A nanobody against ribosomal protein L29

The target was L29 from Bacteroidota, a small protein of the 50S ribosomal subunit. Its site was mostly helical, with a short loop, and mixed greasy side chains with charged ones.

Target sequence: MDLQEYSIEELEQIISEQQKKILVSYQFLKEEGLSETEKKRIEDDILRLKNQMFQYQVILRKKYSEEFKKSQVGKGDL

Starting nanobody: QVQLQESGGGLVQAGGSLRLSCAASGTIVSIYIMGWYRQAPGKERELVASILGSGATWYADSVKGRFTISRDNAKNTVYLQMNSLKPEDTAVYYCAVETDSDSLIILDYDYWGQGTQVTVSS

The two are predicted to dock like this:
Amino acid sequence: MDLQEYSIEELEQIISEQQKKILVSYQFLKEEGLSETEKKRIEDDILRLKNQMFQYQVILRKKYSEEFKKSQVGKGDL
Amino acid sequence: QVQLQESGGGLVQAGGSLRLSCAASGTIVSIYIMGWYRQAPGKERELVASILGSGATWYADSVKGRFTISRDNAKNTVYLQMNSLKPEDTAVYYCAVETDSDSLIILDYDYWGQGTQVTVSS
Repeated sequence: MDLQEYSIEELEQIISEQQKKILVSYQFLKEEGLSETEKKRIEDDILRLKNQMFQYQVILRKKYSEEFKKSQVGKGDL
Repeated sequence: QVQLQESGGGLVQAGGSLRLSCAASGTIVSIYIMGWYRQAPGKERELVASILGSGATWYADSVKGRFTISRDNAKNTVYLQMNSLKPEDTAVYYCAVETDSDSLIILDYDYWGQGTQVTVSS
């Protein structure tokens, strides 16, 4: 799915879920008894989540800016 | 394809205990994470506890010290021991499993059970 096709609400939900996954993942990394394979997978997944979240955040900021511009145009047309 | 079978839900008085079980069956690949979610009426589904193959665990703050997650890797089964139950623990509890595939993202669980009702009366 093209990232530009997501709504503001959908992007906010996706970002919120990614933030929760990152938080839980860091908490796992603090646990004793974590295998080296599991540690590596969790670290790689954190990096992947952060990269994906950054992409969504950039698009979300652009959509917020467009929404603000629309509200200013409507006010100016009164 | 993986099938998940939850059991152990029911009605219990506040302060009581329940033990949930969830067995994974079917075409089993390596399992990365097993966990429990819950959803109360009108609320979003929330992660309650998760456990890795190594036995490393995570708990939501609302259940720490009361709930214990464990797994039997040989049986592909996850358990949730719920002690000191409160009315706010009332929810449908879902078992979830994330397999060890190349496209996995942590906590993106591939398979879900149908859920088991837990009701805690005051």

Residues are numbered sequentially along each chain, not by an antibody scheme. All structures and effects on binding described here came from computer prediction, not laboratory experiments. Each variant was compared with the parent sequence, the best design up to that point, and its swaps were kept only if it improved on that parent.

The first variant put proline in place of Ile105 and valine in place of Ile106, in the binder's CDR3 loop. Ile105 had rested against the target's Arg48 and Leu49, while Ile106 lay on Ile42 and Asp45, its backbone hydrogen-bonding to the latter. The result was a predicted loss. No reliable binding pose emerged, and neither swap could be blamed alone.

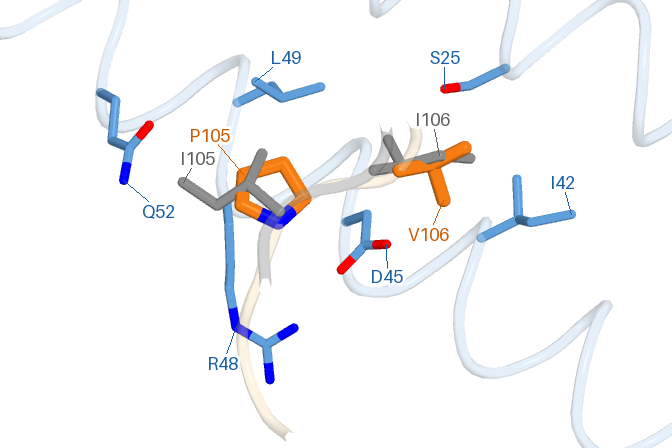
Pro105 and Val106 near target Ile42, Asp45, Arg48 and Leu49, with old side chains gray, new ones orange and target residues blue. Throughout, dashed lines are the polar contacts of just the one model drawn; the text counts only contacts that most of the models share.

Serine in place of Asp108 altered a CDR3 residue that formed a salt bridge with the target's Lys21. Predicted binding was essentially unchanged. Serine only grazed the lysine, suggesting that the charge pair contributed little.

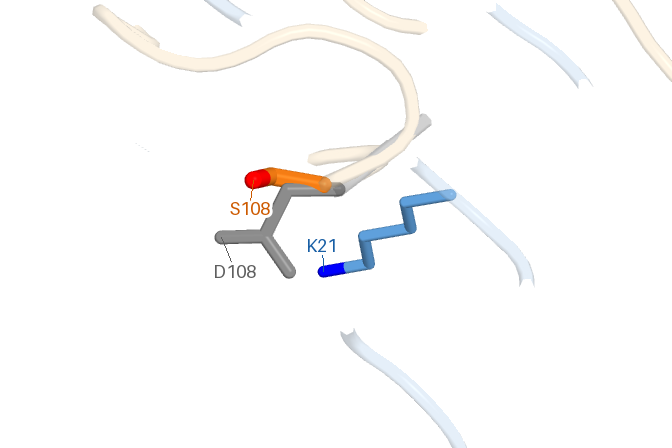
Serine in place of Asp108, beside target Lys21.

Next came serine in place of Leu104, a CDR3 residue that only brushed the target's Asp45 and Arg48. This brought a predicted gain and became the parent sequence. Ser104 hydrogen-bonded to Arg41 through its side chain and to both arginines through its backbone, while the binder's Ile105 settled against Asp45. A small polar residue probably suited this charged patch better than an underused greasy one.

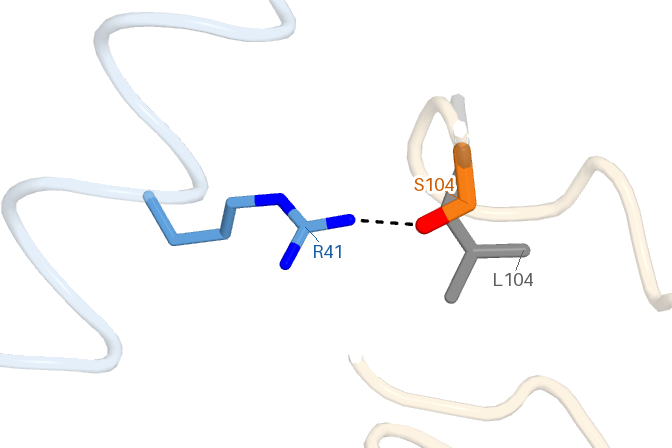
Serine in place of Leu104, beside target Arg41.

Tryptophan in place of Ser50 enlarged a CDR2 residue lying against the target's Phe28. A large predicted loss followed. The variant could not be placed on the target with confidence, plausibly because the indole ring had no room.

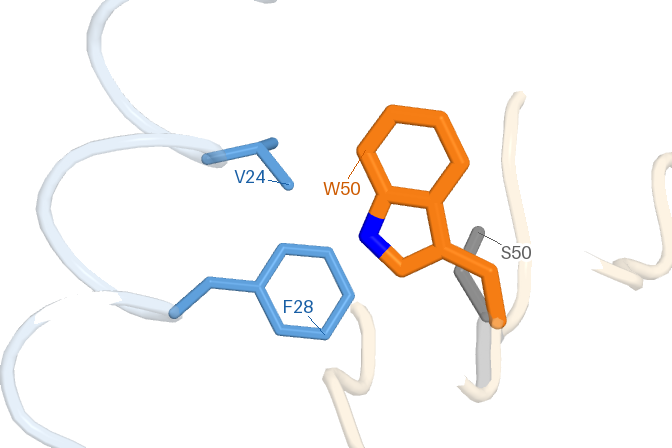
Tryptophan in place of Ser50, overlaid on the earlier design's pose near target Val24 and Phe28.

Another variant combined tyrosine in place of Trp58 with serine in place of Asp102. In CDR2, Trp58 had covered the target's Val24, Gln27 and Phe28 and hydrogen-bonded to Gln27; in CDR3, Asp102 hardly reached Arg48. Together they gave a predicted gain, and both were kept. Tyrosine preserved the packing without the hydrogen bond, and Ser102 stayed peripheral. The binder's Leu47 met Val24, while its Gly53 lost a backbone bond to Glu38. These contacts did not reveal which swap helped.

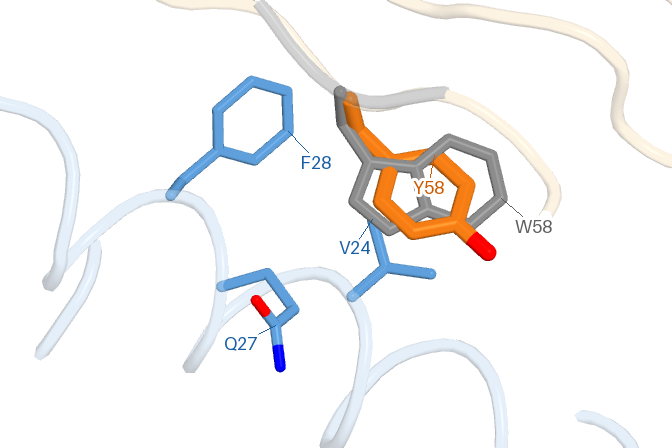
Tyrosine in place of Trp58, with target Val24, Gln27 and Phe28.

Asparagine in place of Glu98 changed a CDR3 residue with no consistent target contact. It joined the parent sequence with a predicted gain. Asn98 only skimmed the target's Arg41, but contacts shifted around it. The binder's Asp100 traded its salt bridge with Arg41 for a backbone hydrogen bond, Ile106 packed against that arginine, and Gly53 regained Glu38, while Tyr32 let go of Arg41 and Asp45. The benefit was probably indirect, through the way the loop sat.

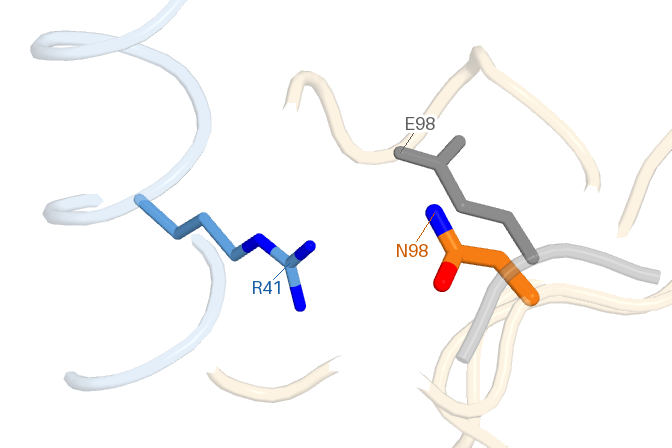
Asparagine in place of Glu98, near target Arg41.

Lysine in place of Ile106 put a charge where the binder leaned on the target's Arg41 and made a backbone bond to Asp45. The predicted loss was large. Lysine kept only faint contact with Asp45, and the binder's Ser104 lost its backbone bond to Arg41. A positive charge was probably a poor substitute for compact hydrocarbon beside an arginine.

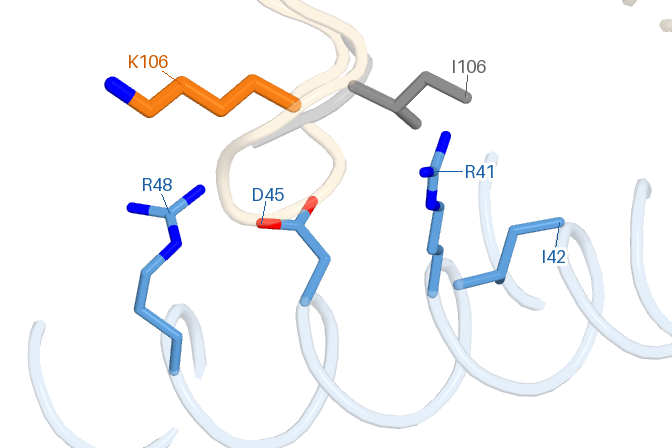
Lysine in place of Ile106, among target Arg41, Ile42, Asp45 and Arg48.

Tryptophan in place of Leu107 changed the CDR3 side chain resting on the target's Lys21 and Val24. It produced a large predicted loss. The ring reached further, to Ser25 and Phe28, and hydrogen-bonded to Ser25 and the Lys21 backbone. However, the binder's Tyr58 lost Gln27 and its Asp100 lost the bond to Arg41, so the extra bulk may have unseated other contacts.

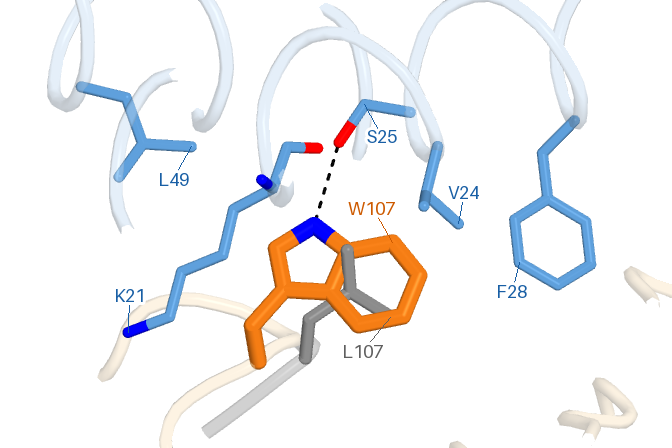
Tryptophan in place of Leu107, with target Lys21, Val24, Ser25 and Phe28.

Proline in place of Gly53 was paired with serine in place of Ile105. The CDR2 glycine's backbone had bonded to the target's Glu38, and the isoleucine had covered Asp45, Arg48 and Leu49. The pair suffered a large predicted loss. Both new residues made only glancing contact. Proline has no backbone NH to donate and serine offers little greasy surface, so either could have been responsible.

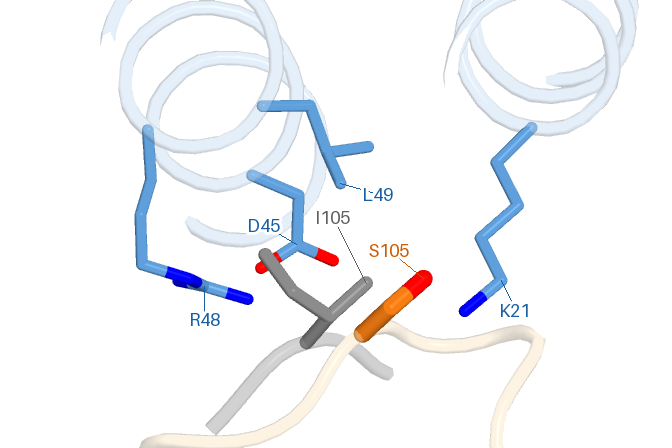
Serine in place of Ile105, near target Lys21, Asp45, Arg48 and Leu49.

Phenylalanine in place of Leu52 altered a CDR2 residue packed against the target's Phe28 and Glu38. This came out as a predicted loss. The ring added Leu34 and Ile42, but the binder's Leu47 and Tyr58 both left Val24. Accommodating a different shape probably shifted the surrounding interface.

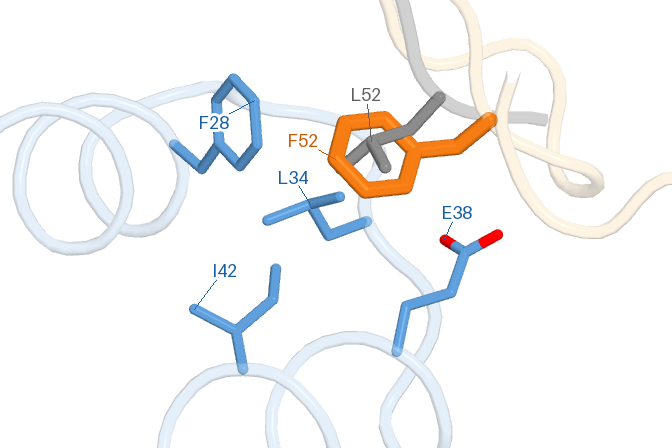
Phenylalanine in place of Leu52, with target Phe28, Leu34, Glu38 and Ile42.

With histidine in place of Ser54, the swap fell on a CDR2 residue whose backbone and side chain both hydrogen-bonded to the target's Glu38. The model returned a large predicted loss. Histidine kept both kinds of bond and added packing against Ser35 and Glu38, so the contacts did not explain the result.

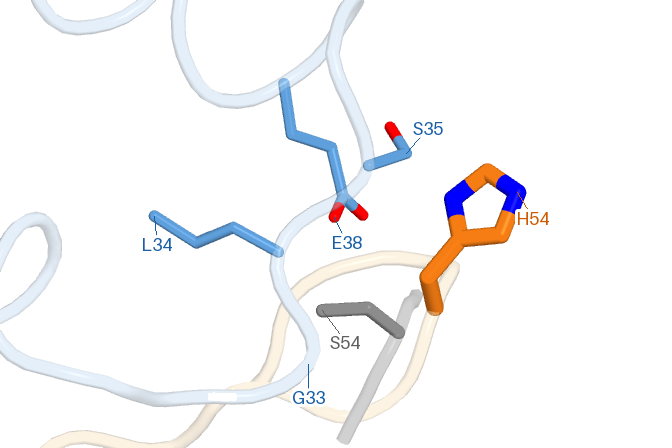
Histidine in place of Ser54, beside target Gly33, Leu34, Ser35 and Glu38.

Serine in place of Asp100 removed a CDR3 charge from a residue that by then held the target's Arg41 only through its backbone. A predicted gain made this the parent sequence. The backbone bond survived, and the binder's Ser104 recovered a side-chain bond to Arg41 that had lapsed. An aspartate no longer in a salt bridge may have been a burden on the loop.

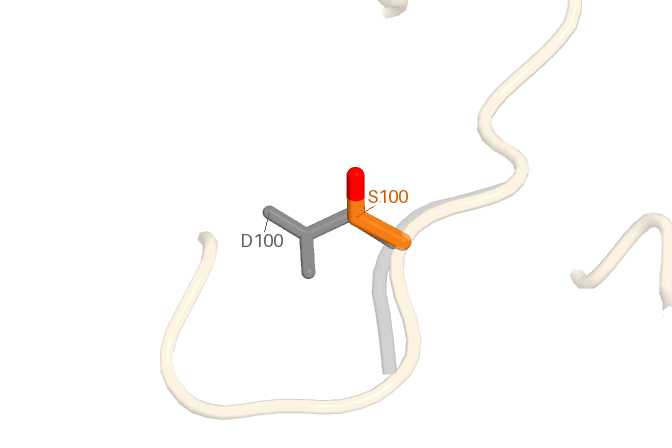
Serine in place of Asp100, with no target residue near enough to be drawn.

Alanine in place of Thr57 trimmed a CDR2 residue at the fringe of the target's Phe28 and Glu31. There was no appreciable predicted change. Alanine was equally marginal, and although the binder's Ala56 lost contact with Phe28, the threonine seemed to matter little.

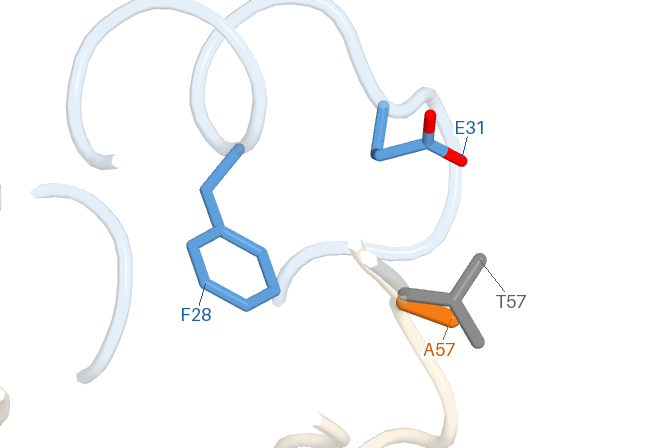
Alanine in place of Thr57, near target Phe28 and Glu31.

Tryptophan in place of Ile106 returned to the position that packed against the target's Arg41 and bonded to Asp45. The outcome was a large predicted loss. Tryptophan kept the backbone bond and reached Ser25, Phe28 and Ile42, but left Arg41, as did hydrogen bonds from the binder's Ser100 and Ser104. Like lysine, it seemed to disturb the arrangement around that arginine.

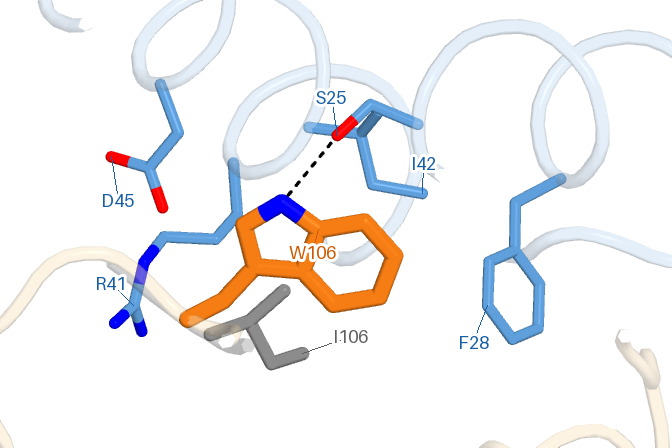
Tryptophan in place of Ile106, among target Ser25, Phe28, Arg41, Ile42 and Asp45.

Isoleucine in place of Leu52 moved the branch point of the side chain touching the target's Phe28 and Glu38. That incurred a large predicted loss. Isoleucine kept both contacts and added Leu34, but the binder lost hydrogen bonds from Gly53 to Glu38 and from Ser100 and Ser104 to Arg41. Together with the phenylalanine result, this suggested that leucine's exact shape mattered more than greasiness alone.

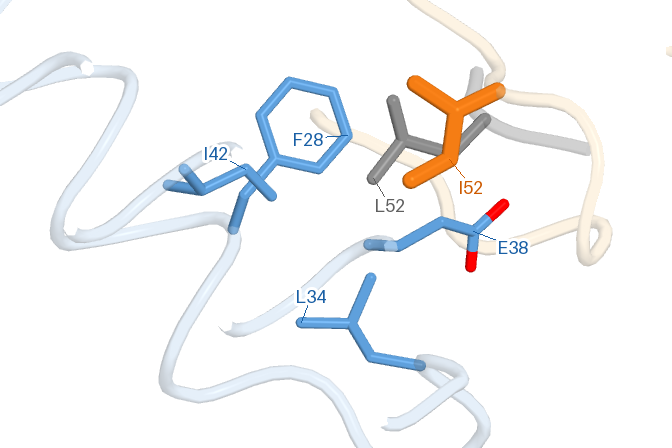
Isoleucine in place of Leu52, with target Phe28, Leu34, Glu38 and Ile42.

Tryptophan in place of Tyr58 restored the original residue over the target's Val24, Gln27 and Phe28. Predicted binding stayed about level, so tyrosine remained. The hydrogen bond to Gln27 returned without evident benefit. Either ring apparently served, hinting that the earlier paired gain owed more to Ser102, though that swap was never tried alone.

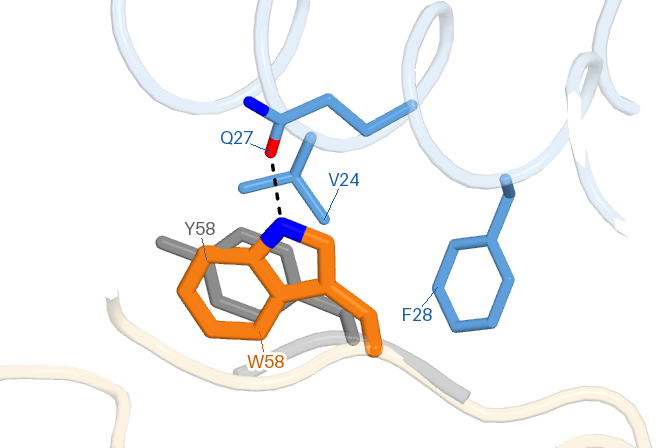
Tryptophan in place of Tyr58, with target Val24, Gln27 and Phe28.

The best design overall carried Tyr58, Asn98, Ser100, Ser102 and Ser104. It showed a large predicted gain over the start, with a confidently modelled interface.

Final nanobody: QVQLQESGGGLVQAGGSLRLSCAASGTIVSIYIMGWYRQAPGKERELVASILGSGATYYADSVKGRFTISRDNAKNTVYLQMNSLKPEDTAVYYCAVNTSSSSSIILDYDYWGQGTQVTVSS

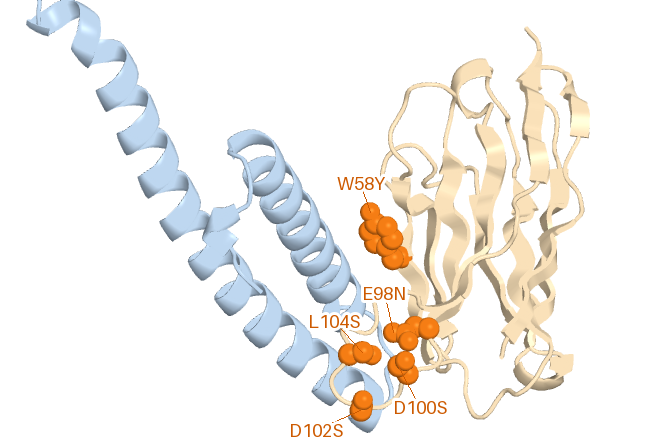
The final complex, with the target pale blue, the binder pale orange and side chains that differ from the start as orange spheres.

On the target's greasy patch around Val24 and Phe28, the predictions favored a close fit: a small residue at binder position 50, leucine at 52 and 107, and tyrosine or tryptophan at 58. The target's Glu38 was best served by hydrogen bonds from the binder's Gly53 and Ser54. Along the target's Arg41, Asp45, Arg48 and Leu49, they favored the binder's Ile105 and Ile106 for packing, supported by small, neutral polar residues at 98, 100 and 104, and possibly 102. Backbone hydrogen bonds carried much of this region, while the salt bridges from binder positions 100 and 108 appeared dispensable.

The predictions argued against bulkier side chains at binder positions 50, 52, 54, 106 and 107, isoleucine at 52, a positive charge at 106 and, less certainly, proline at 53 or 105. Touching more of the target was repeatedly a poor trade when it cost the contacts already in place.